The site on GTPase activating protein homolog 4 (mgp4) of Dictyostelium discoideum posed a problem of mixed chemistry. Exposed leucines, isoleucines and prolines lay among charged side chains, so a nanobody had to cover greasy surface without burying charges unpaired.

Target sequence: IPIEEIMFKQKSKFPNLDIPYILVLLVNLIKKLDNGMGMKTEGIFRIPGHTSEVNALKKLINEQGEYQFPPDLYSIHPIASLLKLWLREMPQPLIPNYVYDKSLECQSIEEFIVFFKFLPASNQKIITYLAGFLNELVQPDNVVTSKMNLDNVAMVFAPSFLRCDSQDMILANVDREKTLVKLIIEGYLKLS

Starting nanobody: EVQLVESGGGLVQPGGSLRLSCAASGFTFSDYAMGWFRQAPGQEREFVALISWSGGSTDYSDSAKGRFTISRDNAKNTVYLQMNSLKPEDTGVYFCAASRDYYTEGDYYDYWGQGTQVTVSS

Computed backbone of the complex, before any changes:
Amino acid sequence: IPIEEIMFKQKSKFPNLDIPYILVLLVNLIKKLDNGMGMKTEGIFRIPGHTSEVNALKKLINEQGEYQFPPDLYSIHPIASLLKLWLREMPQPLIPNYVYDKSLECQSIEEFIVFFKFLPASNQKIITYLAGFLNELVQPDNVVTSKMNLDNVAMVFAPSFLRCDSQDMILANVDREKTLVKLIIEGYLKLS
Amino acid sequence: EVQLVESGGGLVQPGGSLRLSCAASGFTFSDYAMGWFRQAPGQEREFVALISWSGGSTDYSDSAKGRFTISRDNAKNTVYLQMNSLKPEDTGVYFCAASRDYYTEGDYYDYWGQGTQVTVSS
Repeated sequence: IPIEEIMFKQKSKFPNLDIPYILVLLVNLIKKLDNGMGMKTEGIFRIPGHTSEVNALKKLINEQGEYQFPPDLYSIHPIASLLKLWLREMPQPLIPNYVYDKSLECQSIEEFIVFFKFLPASNQKIITYLAGFLNELVQPDNVVTSKMNLDNVAMVFAPSFLRCDSQDMILANVDREKTLVKLIIEGYLKLS
Repeated sequence: EVQLVESGGGLVQPGGSLRLSCAASGFTFSDYAMGWFRQAPGQEREFVALISWSGGSTDYSDSAKGRFTISRDNAKNTVYLQMNSLKPEDTGVYFCAASRDYYTEGDYYDYWGQGTQVTVSS
């Protein structure tokens, strides 16, 4: 479902929310679970949730609506997996295919910002929100326990931000995609 | 050049066993989750088994659970599918696939092998 359709459908329940509620829900669950220690979970975003649990969460959200989701039924790994999966399943990637090649040329957050400001408003807001969350995730007090540093997080999130349309370029672009995601996470304050 | 080469297929009687192998080259094997998929004639390709980067996590389709075991040897760049208690409905071409994340959806896999035929016939 396109981002615009999601935002239209959620407006009656969340009129002041400018990004999909599912993203806010999943991020807040990660922060709140395990007595507020969810972001310190070893291997978060790297260790997958069991597919049966991820699928059960996905069905529950689809059937109950994003706003009626009971938070105490979940563990960290399926929630983290679902966040990445939800982004991967969007009809268009967060960084749209028409700017894919240009985005990979960026060597700094300032170069990224030049075209970022012309992306659809929804994409800008989602990217800014996720970058802020991921920047918090990779702070030293979380990494010492989670073992998920900036490089690790950028690697596992690259498929959630970007999609290579050229089969023969997938391997060549893996490190470039990771580098771009690192720039976005490190420079997130400049996105706003 | 990325290559995934399946082997170990063949003809087997119902109740029999086969072990499939998939040799990978041209990419950093330990950075990829690996999956097995199968396709019967006239059917769409379907998920069979999935194993995480380190081998620490596995998942199976309902039809494979309890009969099939996926494993990997990152030192040999190889993923395996041990298939026991084979049934005629397991007949099909079995494909090895690689993805940067842990997916059951085949459309999300970056690389595919050519497949190996498994035939279960009495």

All structures and outcomes here came from computation, and none was measured experimentally. Numbering runs sequentially along each chain, not by an antibody scheme, and every swap was in the binder.

## Variant 1: CDR2 and CDR3

Swapping serine 57 to glutamate, tyrosine 103 to tryptophan and tyrosine 108 to phenylalanine gave a predicted loss against the start. Glu57 added a hydrogen bond to target His50 and both rings kept their partners, so the contacts left the loss unexplained.

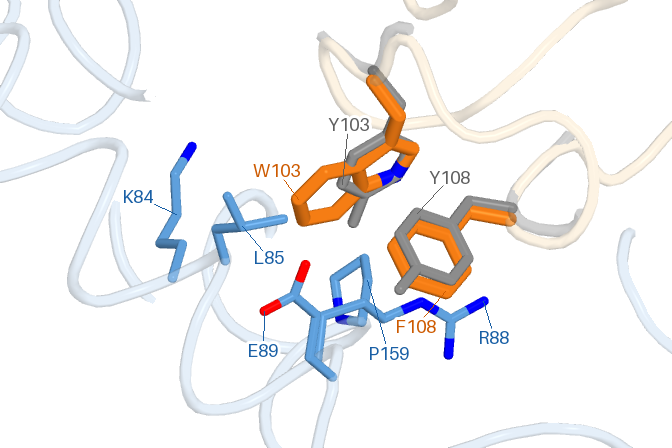
Tyrosine 108 to phenylalanine and tyrosine 103 to tryptophan, old side chains gray and new orange, with target Leu85, Arg88 and Glu89 in blue. The close-ups each come from a single predicted structure, whose polar contacts are dashed; a bond that most other predictions lack is treated as absent in the text.

## Variant 2: All three loops

Tyrosine 32 to tryptophan, glycine 55 to serine, serine 99 to alanine and glutamate 105 to glutamine together outperformed the start in silico, giving a new running best. Tyr32 had only grazed target Leu171 and Val174, whereas the larger indole settled against that valine. Ser55 hydrogen-bonded to target Arg46, and Gln105 removed a negative charge near target Glu89. Any of these might have helped.

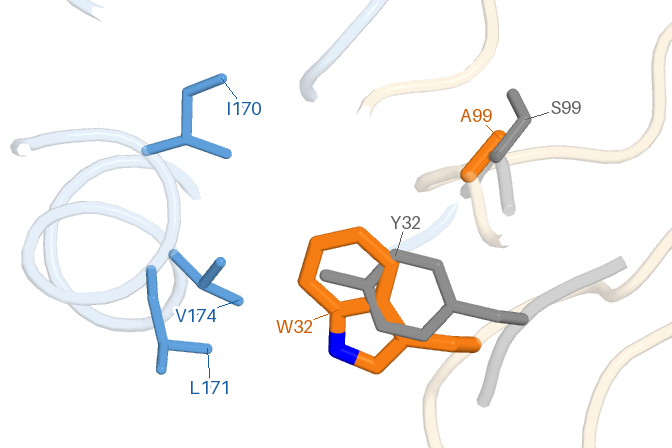
Tyrosine 32 to tryptophan and serine 99 to alanine, with target Ile170, Leu171 and Val174.

## Variant 3: Position 57

Serine 57 to glutamate, alone, was computed to be probably unfavorable. Serine had touched target Ile47; glutamate also reached target Pro48 and formed a salt bridge with Arg46. Binder Arg100, however, left target Pro159, possibly offsetting that.

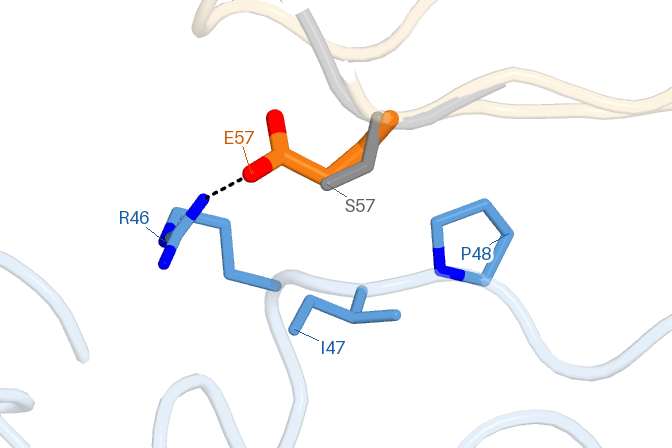
Serine 57 to glutamate, with target Arg46, Ile47 and Pro48.

## Variant 4: Positions 50 and 54

A large predicted loss followed from leucine 50 to tyrosine with serine 54 to aspartate. Tyrosine lay on target Pro48 as leucine had, and position 54 remained unengaged. Binder Trp53, Ser57 and Asp59 each lost a contact, suggesting that CDR2 had shifted.

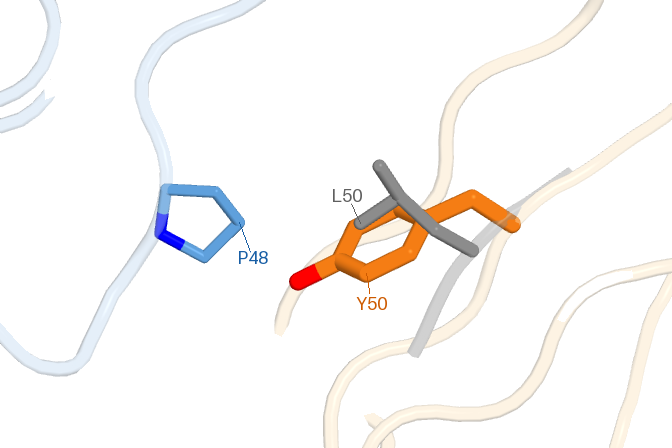
Leucine 50 to tyrosine, with target Pro48.

## Variant 5: Position 108

Tyrosine 108 to phenylalanine brought a slight predicted gain and was kept. The ring still rested on target Arg88 and Glu89, so its hydroxyl appeared dispensable, and binder Gln105 gained a hydrogen bond to that glutamate.

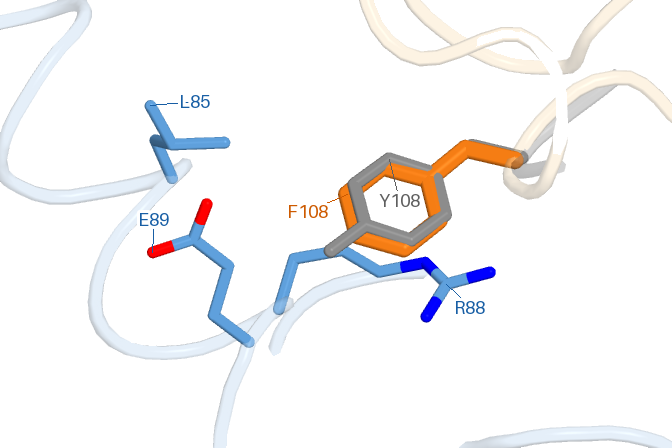
Tyrosine 108 to phenylalanine, with target Leu85, Arg88 and Glu89.

## Variant 6: An acid and two tyrosines

With serine 55 to glutamate, glutamine 105 to tyrosine and aspartate 110 to tyrosine, the design heavily underperformed the running best in silico. Position 55 stayed free. Tyr105 traded the bond to target Glu89 for one to Lys58, while Tyr110 added one to target Arg88. Two CDR2 contacts disappeared, so the bulkier CDR3 may have seated the binder differently.

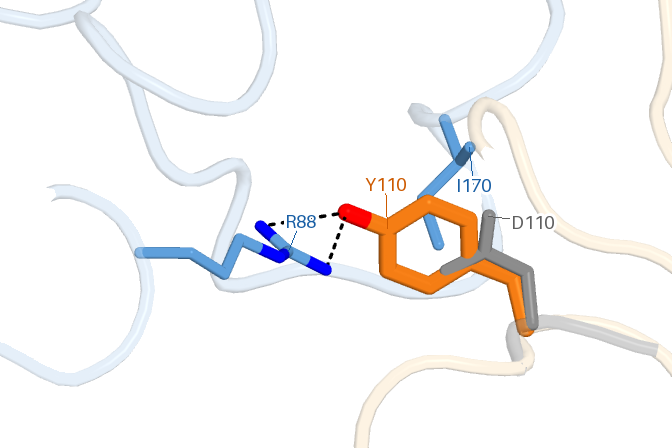
Aspartate 110 to tyrosine, with target Arg88 and Ile170.

## Variant 7: Position 54

Serine 54 to aspartate was computed to be roughly neutral and was not kept. Neither side chain held a lasting contact, so the added charge apparently had no partner.

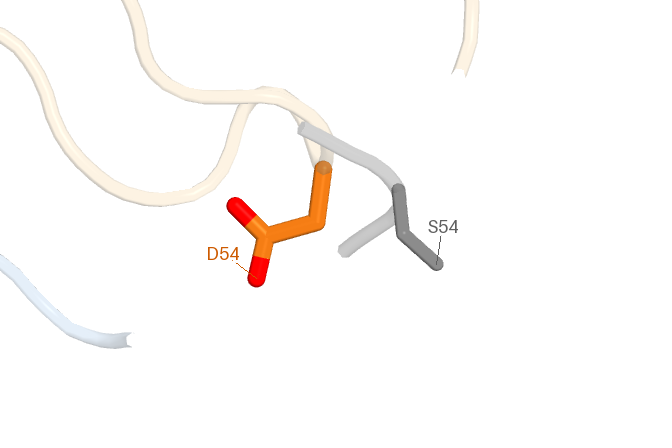
Serine 54 to aspartate, with no target residue near enough to draw.

## Variant 8: Three acids

Serine 30 to aspartate, serine 54 to aspartate and serine 57 to glutamate were jointly computed to be unfavorable. Asp54 now paired with target Arg46, but Asp30 found nothing and Glu57 merely kept serine's contacts. Binder Asp59 lost its hydrogen bond to target His50, perhaps part of the cost.

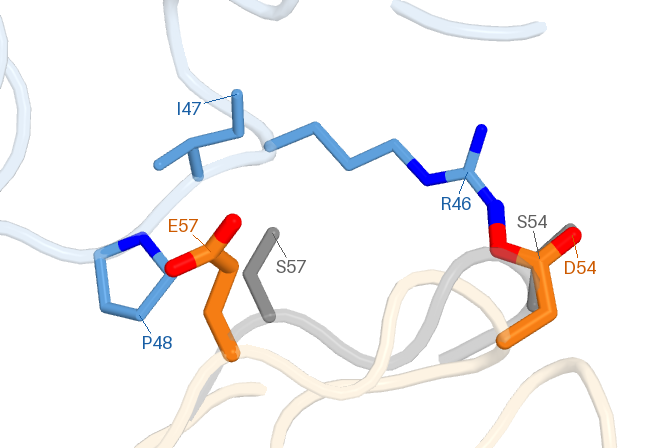
Serine 57 to glutamate and serine 54 to aspartate, with target Arg46, Ile47 and Pro48.

## Variant 9: Position 57 again

Serine 57 to glutamate, now alongside binder Phe108, made no appreciable predicted difference, and the running best stood. Both side chains lay against target Ile47 and Pro48, nonpolar residues with little to offer a carboxylate.

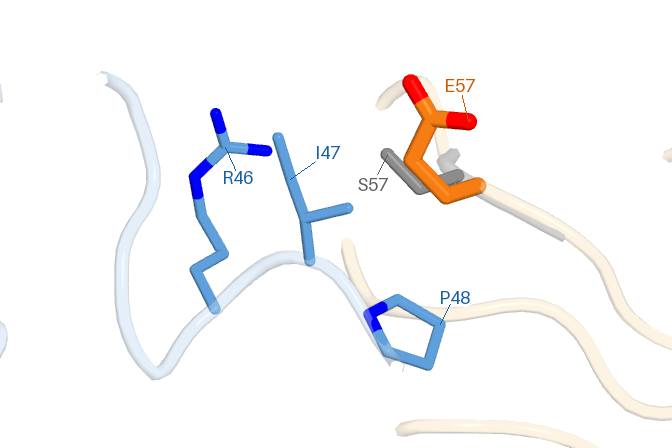
Serine 57 to glutamate, beside target Arg46, Ile47 and Pro48.

## Variant 10: Positions 52 and 54

Serine 52 to threonine with serine 54 to aspartate was computed to be slightly favorable, and both were carried forward. Threonine, with its extra methyl, rested on target Pro48, which serine had only brushed. Previously idle position 54 formed a salt bridge with target Arg46. Since aspartate alone had been neutral, the gain plausibly came from threonine or the pairing.

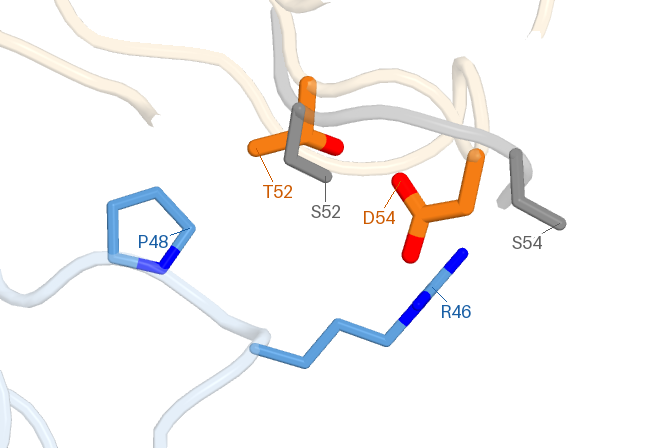
Serine 52 to threonine and serine 54 to aspartate, with target Arg46 and Pro48.

## Variant 11: Three reversions

Returning tryptophan 32 to tyrosine, alanine 99 to serine and glutamine 105 to glutamate caused a large predicted loss. The smaller ring scarcely reached target Leu171, which binder Val2 and Tyr111 also left, and the hydrogen bond from position 105 to target Glu89 vanished. Position 99 had no stable contact either way, making the other two likelier causes.

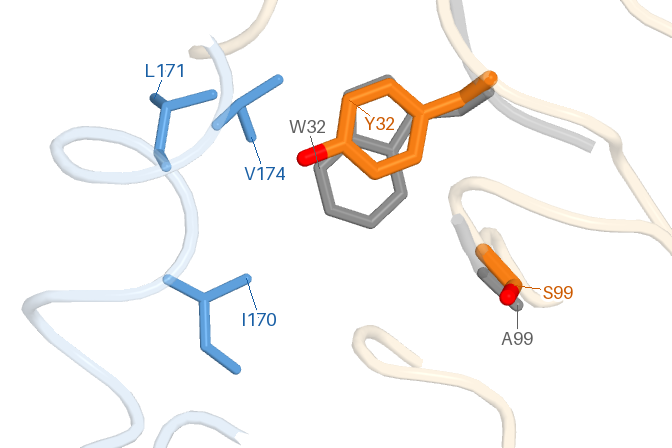
Tryptophan 32 to tyrosine and alanine 99 to serine, with target Ile170, Leu171 and Val174.

## Variant 12: Positions 52 and 111

Threonine 52 to valine with tyrosine 111 to tryptophan came out about level in silico and was not adopted. Valine covered target Pro48 like the similarly shaped threonine. Tryptophan spread from target Leu171 onto Gln167 and Ile170, without evident net benefit.

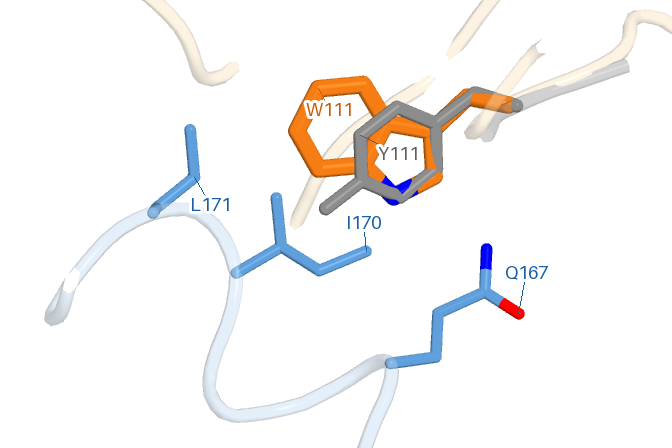
Tyrosine 111 to tryptophan, with target Gln167, Ile170 and Leu171.

## Variant 13: Across CDR2

Leucine 50 to tyrosine, serine 55 to glutamate and serine 57 to glutamate produced a predicted gain and became the running best. Tyr50 lay against target Pro48, which leucine by then hardly reached. Glu57 added target Ile47 to serine's Pro48 contact, while position 55 stayed unengaged. Tyr50 and Glu57 had both appeared in losing variants, so their value probably depended on their neighbors.

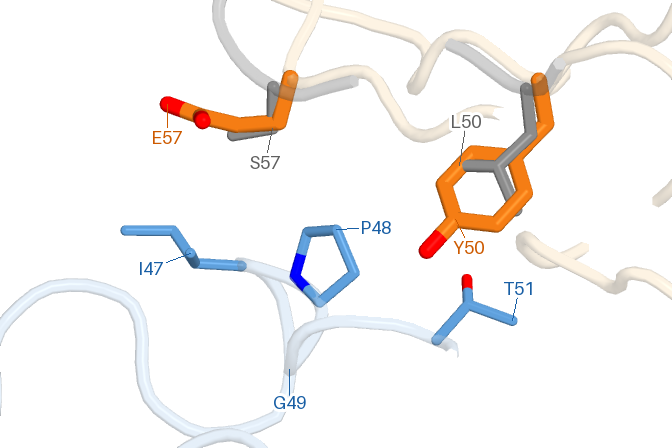
Serine 57 to glutamate and leucine 50 to tyrosine, with target Ile47, Pro48, Gly49 and Thr51.

## Variant 14: Positions 30, 55 and 99

Serine 30 to aspartate, glutamate 55 to serine and alanine 99 to serine left the prediction essentially unchanged and were not retained. None of these positions engaged the target firmly before or after, although Ser55 skimmed target Arg46.

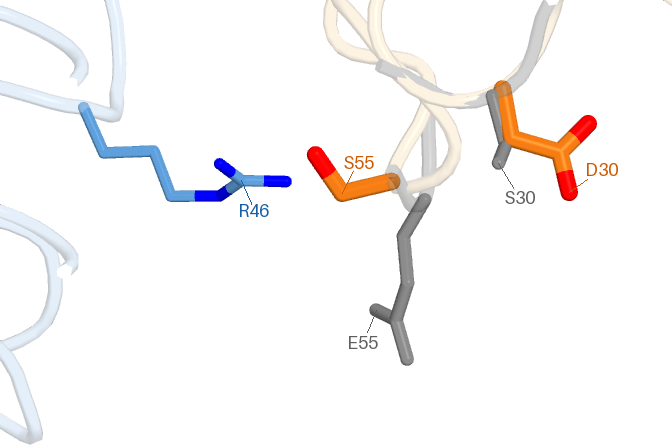
Glutamate 55 to serine and serine 30 to aspartate, with target Arg46.

## Variant 15: Position 102

Tyrosine 102 to methionine underperformed in silico. The phenol had covered target Ile47, Pro48 and Ser81 and hydrogen-bonded to that serine. Methionine kept only the proline contact, suggesting that a flexible thioether could not replace the ring and hydroxyl.

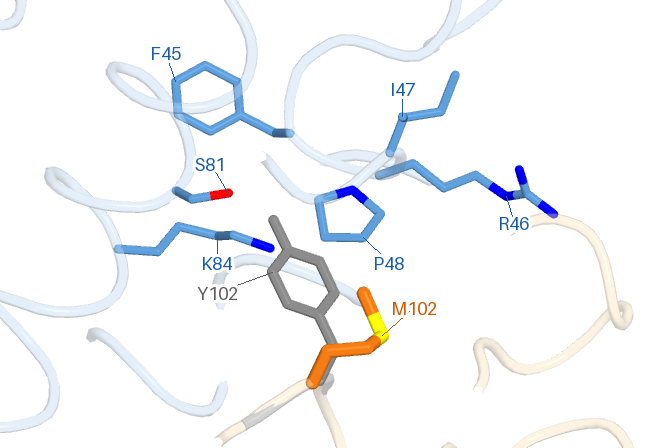
Tyrosine 102 to methionine, with target Ile47, Pro48 and Ser81.

## Variant 16: Positions 99 and 105

Alanine 99 to serine with glutamine 105 to glutamate gave a slight predicted loss. Position 99 remained out of contact, while Glu105 lost the amide's bond to target Glu89, plausibly through charge repulsion. The steeper fall in variant 11 pointed to a contribution from binder Trp32, though the backgrounds differed.

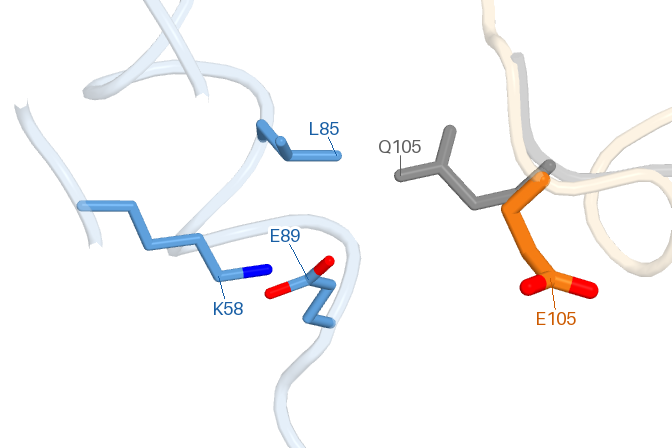
Glutamine 105 to glutamate, with target Lys58, Leu85 and Glu89.

## Variant 17: Two valines

Phenylalanine 108 to valine with tyrosine 111 to valine was computed to be strongly unfavorable. The first ring had covered target Arg88 and Glu89, the second target Ile170. No reliable binding arrangement was predicted afterward; valine was perhaps too short at one or both positions.

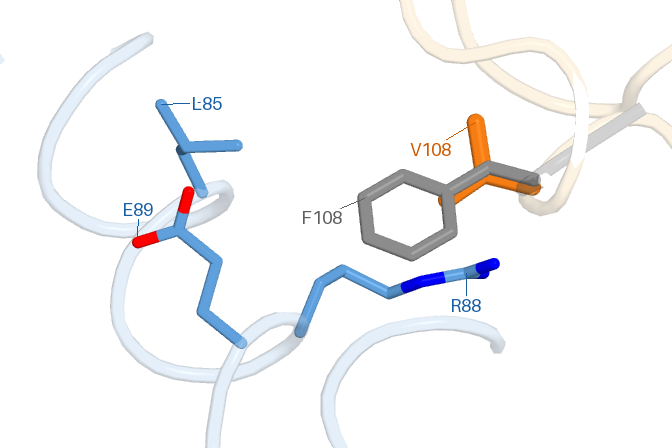
Phenylalanine 108 to valine, with target Leu85, Arg88 and Glu89.

## What the predictions favored

Variant 13 was the overall best, far outperforming the start in silico with a confidently modelled interface.

Final nanobody: EVQLVESGGGLVQPGGSLRLSCAASGFTFSDWAMGWFRQAPGQEREFVAYITWDEGETDYSDSAKGRFTISRDNAKNTVYLQMNSLKPEDTGVYFCAAARDYYTQGDFYDYWGQGTQVTVSS

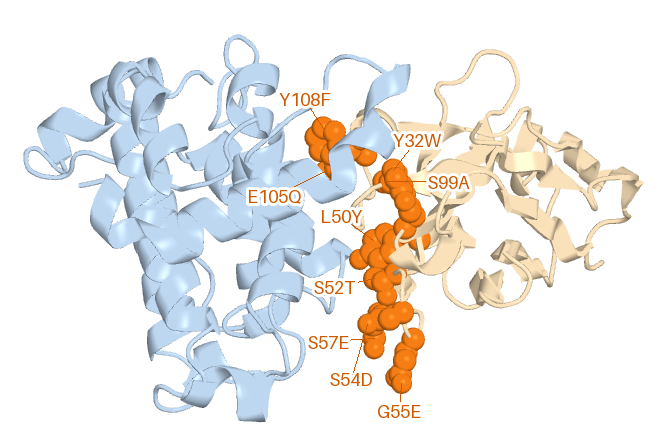
The final complex, target pale blue and binder pale orange, with side chains that differ from the start as orange spheres.

The predictions favored aromatic cover from the binder: Trp32 on target Leu171, Tyr102 between target Pro48 and Ser81, Phe108 across target Arg88 and Glu89, and a ring at 111 beside target Ile170. Binder position 105 appeared to prefer a neutral amide facing target Glu89. In CDR2, Tyr50, Thr52, Asp54 and Glu57 surrounded the target's Arg46 to Pro48 loop, but were favored only in combinations.

Binder Arg100 and Asp101 formed salt bridges with target Glu177 and Lys84, respectively, and binder Asp59 hydrogen-bonded to target Thr51; these were never swapped, so their importance went untested. The predictions argued against exchanging the CDR3 rings for aliphatic side chains, placing an acid near target Glu89, or counting on a salt bridge to target Arg46 alone.